# Shaping a minibinder for a halobacterial quinol monooxygenase

The target was a quinol monooxygenase from Halobacteria, or possibly one domain of that protein.

Target sequence: MIVVHTSIPIDPDRYDDALAIVADLAERSRQEPGVVTYHATTDVTDEHTVRFFEQYEDRSAWEAHADSDHLQQFEARLPELVAGEMETVSVTGGDRRAYTFTTDDLETTDPETDYLDSETEEP

Starting binder, 63 residues: SSEARRQALIYFAPLYSFIQLLESEEDKRELFDLMDEQLDAVEAGEVTPQEAKKRVLDKLREK

The site combined a helical surface, running from target R59 to P79, with strand residues that included I2, S90 and T92. The binder's first helix reached across both parts, while its third lay against the helical surface. All structures and binding effects described here were predicted by computer, and none was measured. Each round made one substitution in the current lead, the best design up to that point.

## The third helix and target W62

Round 1 tried L60I. The binder's leucine rested against target W62, and its backbone formed a hydrogen bond with target R59. The substitution was expected to enhance affinity and was carried forward. Isoleucine kept the backbone bond and gave up W62, which binder L57 now touched. Branching closer to the backbone may have let the helix settle more favorably.

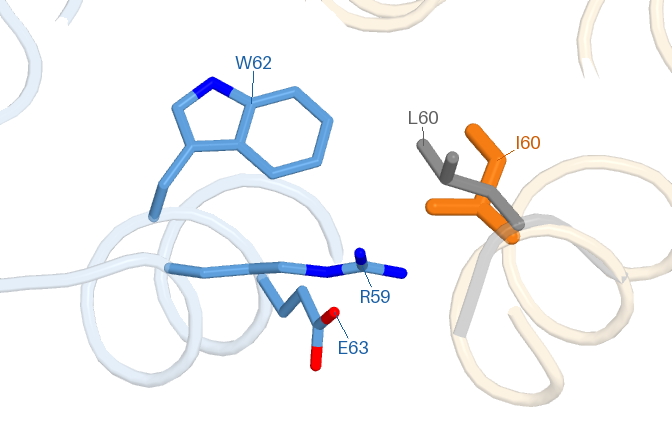
Binder L60I near target R59, W62 and E63, with the old side chain in gray, the new one in orange and target residues in blue. The close-ups each come from a single predicted structure, whose polar contacts are dashed; the text goes by what most predictions agree on, which may be fewer bonds.

Round 2 made L57Q, replacing the leucine that lay against target W62, A66 and D67. This was expected to reduce affinity sharply, and the current lead stood. No reliable bound arrangement emerged. A likely reason was that glutamine brought a polar amide to a spot suited to hydrocarbon, where it would shed water without gaining good partners.

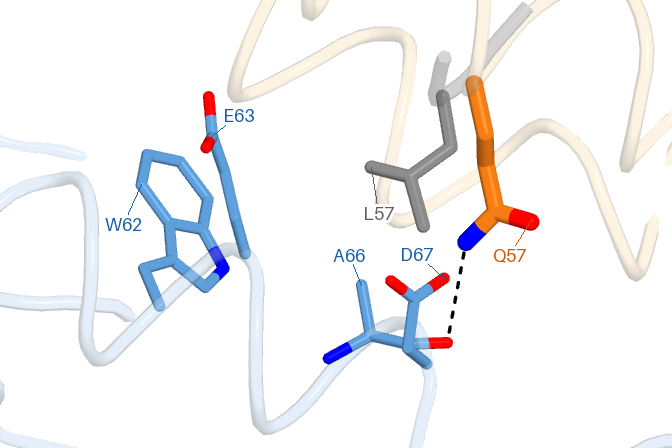
Binder L57Q beside target W62, E63, A66 and D67.

## Along the first helix

In round 3, the substitution was S17W. The binder's serine touched target T88 and made hydrogen bonds to both the backbone and side chain of target S90. A large reduction in affinity was expected, so serine stayed. The variant could not be placed on the target with confidence. Tryptophan was probably too bulky for this close approach to the strand, and it lacked the hydroxyl.

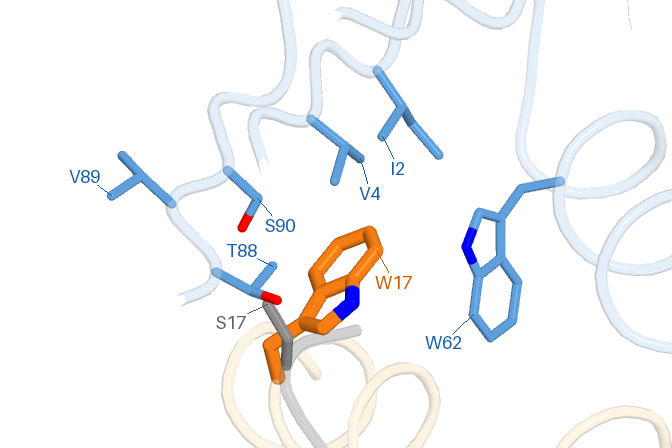
Binder S17W among target W62, T88, V89 and S90.

Round 4 moved one turn along to L21D, where the leucine covered target S90, V91 and T92. Aspartate was expected to reduce affinity greatly and was dropped. There was no trustworthy complex to inspect, but a short, charged side chain would plausibly cover less of the strand and be costly to bury.

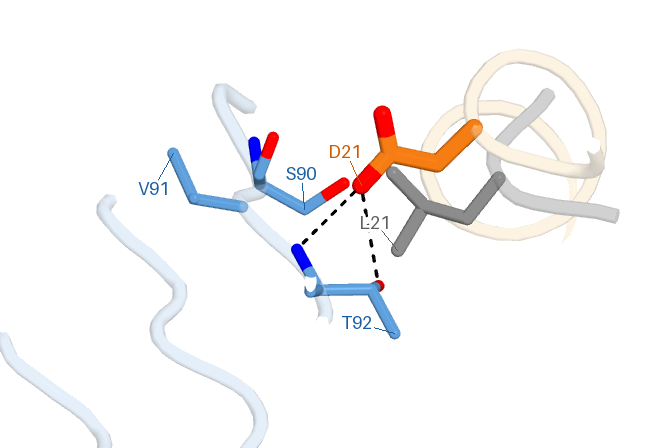
Binder L21D next to target S90, V91 and T92.

Round 5 tested Q7W. The binder's glutamine leaned on target P79 and formed a hydrogen bond with the backbone of target E75. The change was expected to reduce affinity and was not kept. Tryptophan touched target P79 and V82, while binder Y11 took up a bond to the E75 backbone and binder K53 pressed against that same glutamate. These added contacts did not explain the decline.

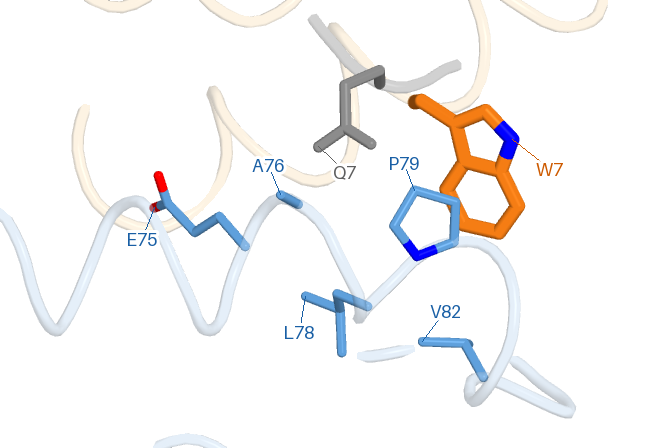
Binder Q7W with target E75, L78, P79 and V82.

Round 6 introduced S17T at the serine that touched target T88 and bonded to target S90. Affinity was expected to be much reduced, leaving the current lead in place. The modelling found no convincing way for this variant to sit on the target. Threonine retains a hydroxyl, so its extra methyl group may have been enough to disturb the fit.

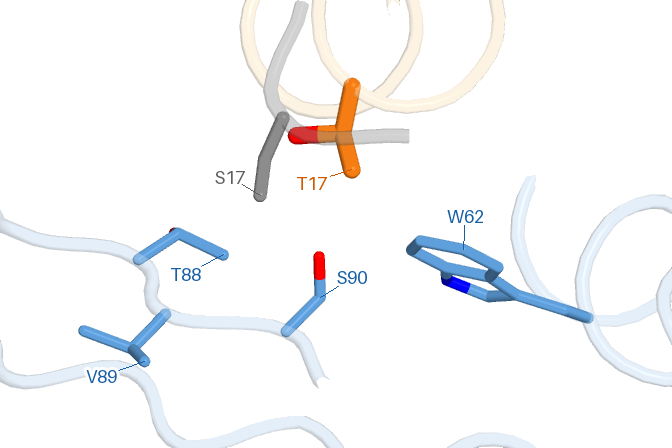
Binder S17T near target W62, T88, V89 and S90.

With Q7T, round 7 revisited the glutamine that contacted target P79 and the backbone of target E75. Threonine was expected to enhance affinity, and it joined L60I in the current lead. It kept the P79 contact and lost the bond. Binder Y11 and K53 gained the same contacts with target E75 as in round 5, so those alone could not account for the benefit. This time, however, binder R6 also bonded to the backbone of target P79, perhaps because a compact neighbor let it approach.

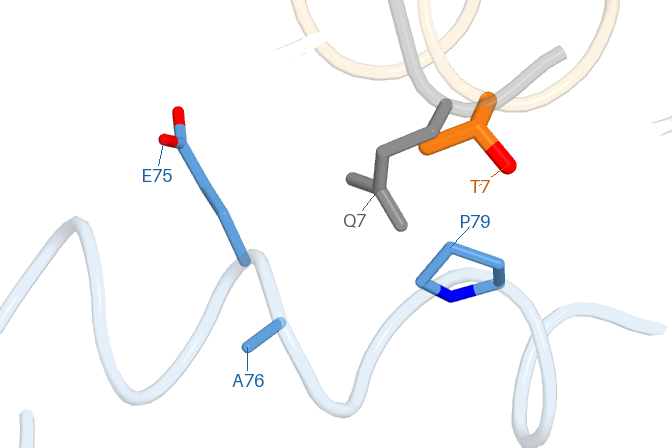
Binder Q7T beside target E75, A76 and P79.

## Around target W62 and the neighboring strand

Round 8 made I60L, restoring the original residue in the presence of binder T7. The isoleucine's one contact was its backbone bond to target R59. The reversal was expected to reduce affinity, so isoleucine remained. Leucine kept that bond and regained target W62, but binder L57 lost its contact with the ring, and binder R61 lost a bond to the backbone of target E63. As in round 1, position 60 seemed to act through the seating of its neighbors.

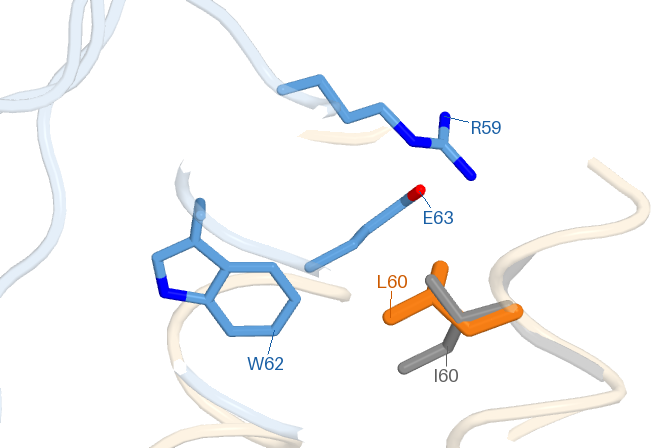
Binder I60L with target R59, W62 and E63.

Round 9 tried S17K. In the current lead, the serine lay against target T88 and had a hydrogen bond to target S90. Lysine was expected to reduce affinity steeply and was set aside. Its binding geometry was too uncertain to read, though a long, charged side chain probably had no room where serine fitted.

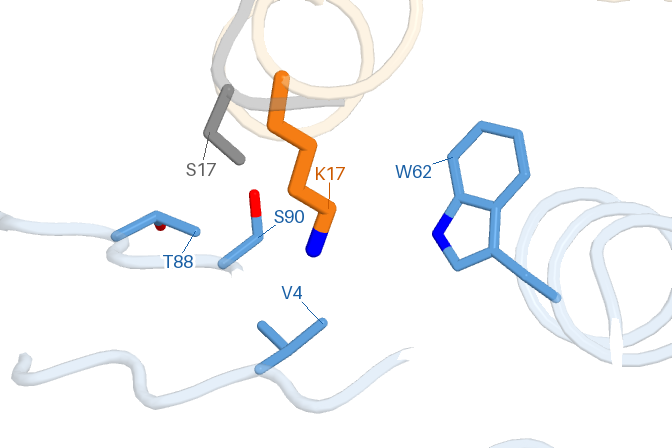
Binder S17K among target V4, W62, T88 and S90.

Round 10 repeated S17T, now alongside binder T7, replacing the same serine at target T88 and S90. The expected result was a large reduction in affinity, and the current lead was unchanged. This time a complex could be examined. Threonine touched target W62 and T88 but made no bond to S90. Binder L21 also lost target V91, and binder R61 lost its bond to the backbone of target E63. This suggested that slight crowding here could shift both binding helices.

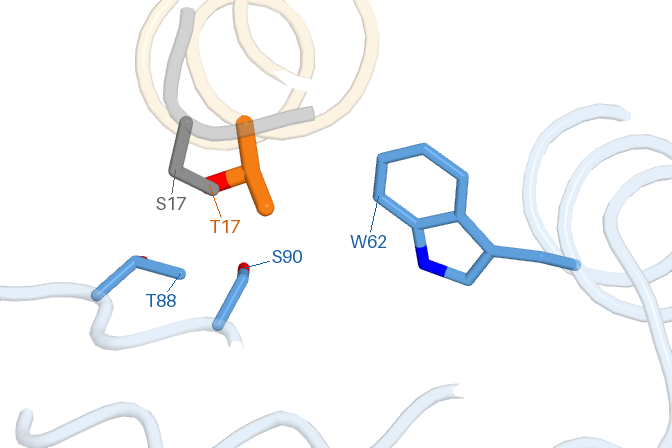
Binder S17T beside target W62, T88 and S90.

Round 11 turned to F18W. The binder's phenylalanine nestled among target I2, R59 and W62. The substitution was expected to reduce affinity substantially and was discarded. Tryptophan reached the same residues, but binder L21 came away from target V91. The larger ring may have propped the helix off the strand, although the contacts only partly explained so large an effect.

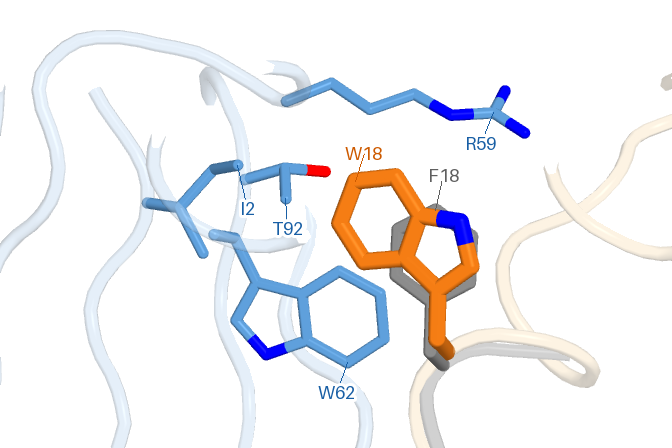
Binder F18W near target I2, R59, W62 and T92, with the old binder overlaid on the new pose.

In round 12, F18I exchanged that same ring, between target I2, R59 and W62, for a branched aliphatic group. Reduced affinity was expected, so phenylalanine stayed. Isoleucine touched target R59, W62 and E63 but missed I2. Binder S17 traded target T88 and S90 for W62, which binder L15 no longer reached. New contacts from binder Y11 to target A76 and binder L21 to target R59 apparently did not compensate. Together, the two rounds suggested that phenylalanine's size and shape kept the helix aligned with the strand.

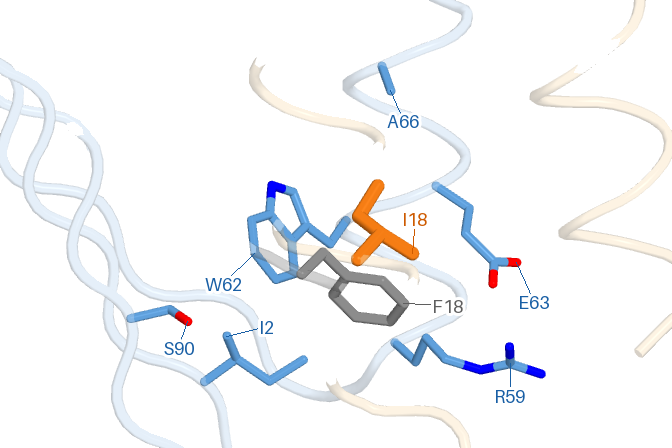
Binder F18I among target I2, R59, W62 and E63.

Round 13 tested L15V at a leucine that rested on target W62. Valine was expected to reduce affinity markedly and was not adopted. No dependable model of the complex resulted. Being shorter, valine may have failed to reach the ring, and it is also less favorable in a helix.

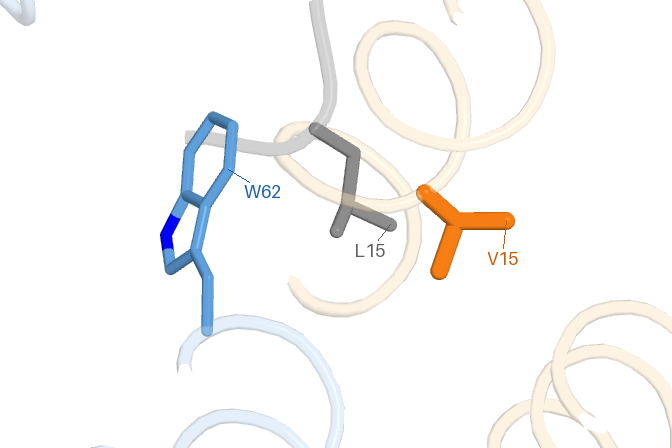
Binder L15V next to target W62.

## The strand at target T88

Round 14 made A13N, at a binder alanine that only grazed target T88. This substitution was expected to enhance affinity, and the variant became the current lead. Asparagine lay against target M86 and formed hydrogen bonds with both the backbone and side chain of T88. Its amide can donate and accept such bonds, and it probably extended the polar attachment that binder S17 made one turn away.

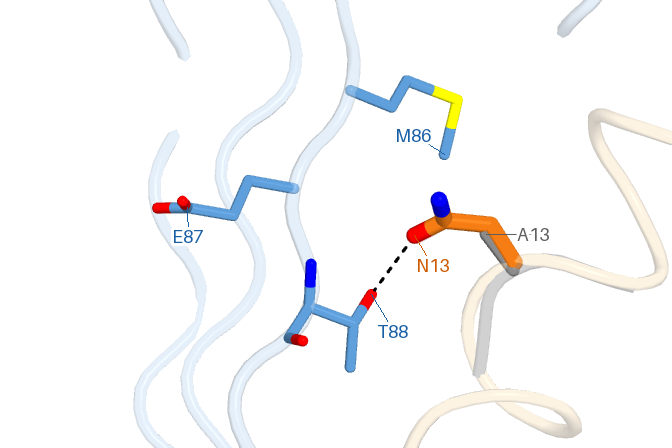
Binder A13N alongside target M86, E87 and T88.

## Near target E75 and R59

Round 15 tried K53S in the third helix. The lysine bonded to the backbone of target A66 and lay along target E75, forming a salt bridge with it. Serine was expected to reduce affinity severely, so lysine was retained. The variant's position on the target could not be established. Serine presumably lacked both the reach and the positive charge to link those partners.

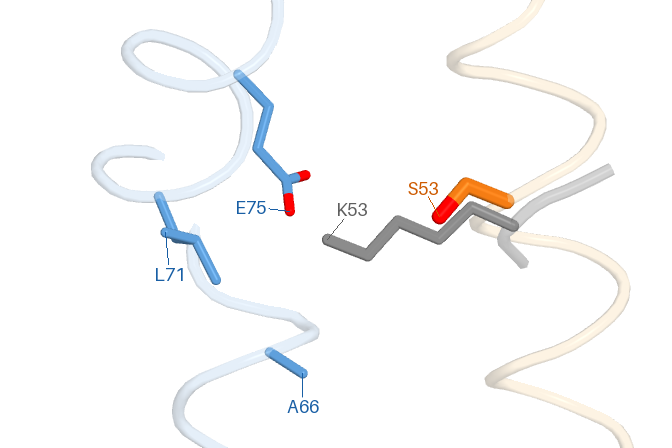
Binder K53S near target A66, L71 and E75.

Round 16 introduced L22M in a binder loop, where leucine just brushed target R59. Affinity was expected to stay about the same, and the current lead was kept. Methionine made equally faint contact, which suggested that neither hydrophobic side chain contributed much from this peripheral spot.

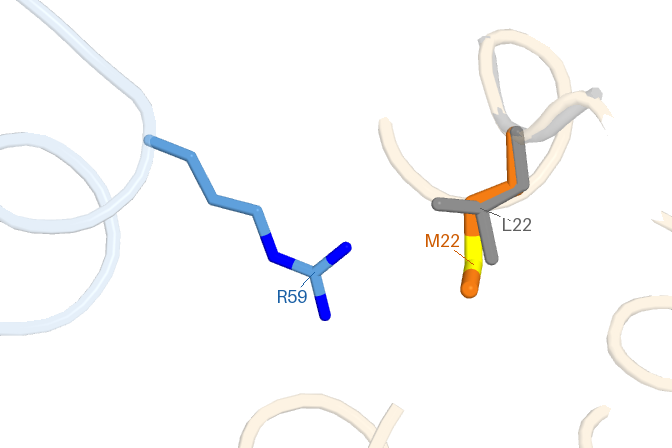
Binder L22M beside target R59.

## The whole interface

The best design overall came from round 14 and carried Q7T, A13N and L60I. Together, these were expected to enhance affinity greatly over the starting binder, and the interface was modelled with confidence.

Final sequence: SSEARRTALIYFNPLYSFIQLLESEEDKRELFDLMDEQLDAVEAGEVTPQEAKKRVLDKIREK

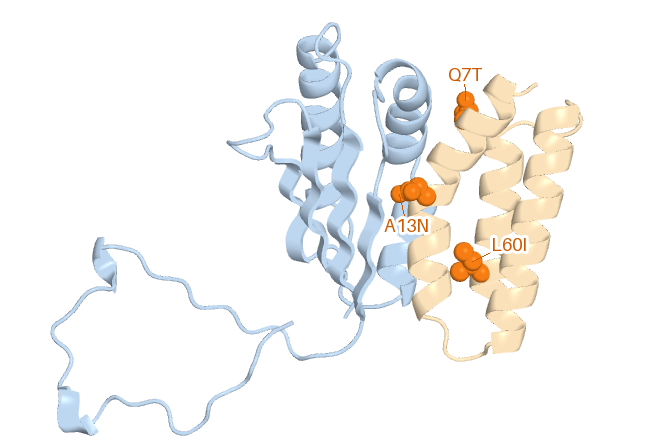
The final complex, with the target in pale blue, the binder in pale orange and the side chains that differ from the start as orange spheres.

Along the target's strand, the predictions favored compact hydrogen-bonding residues: binder N13 at target T88, and binder S17 at target T88 and S90. Around them, they favored closely fitted hydrophobic groups, with binder L15, F18 and L57 on target W62 and binder L21 across target S90 to T92. Threonine at binder position 7 and isoleucine at 60 were preferred, apparently for how they seated their neighbors.

Opposite the target's acidic helical surface, the predictions favored keeping lysine at binder position 53 for target E75. Binder K54 formed a salt bridge to target D67, and binder R61 to target E63 and D67, though neither was varied. The changes to avoid, by these predictions, were enlarging binder S17, placing tryptophan at 7 or 18, using isoleucine at 18, shortening L15 or K53, and putting polar or charged groups in place of L21 or L57.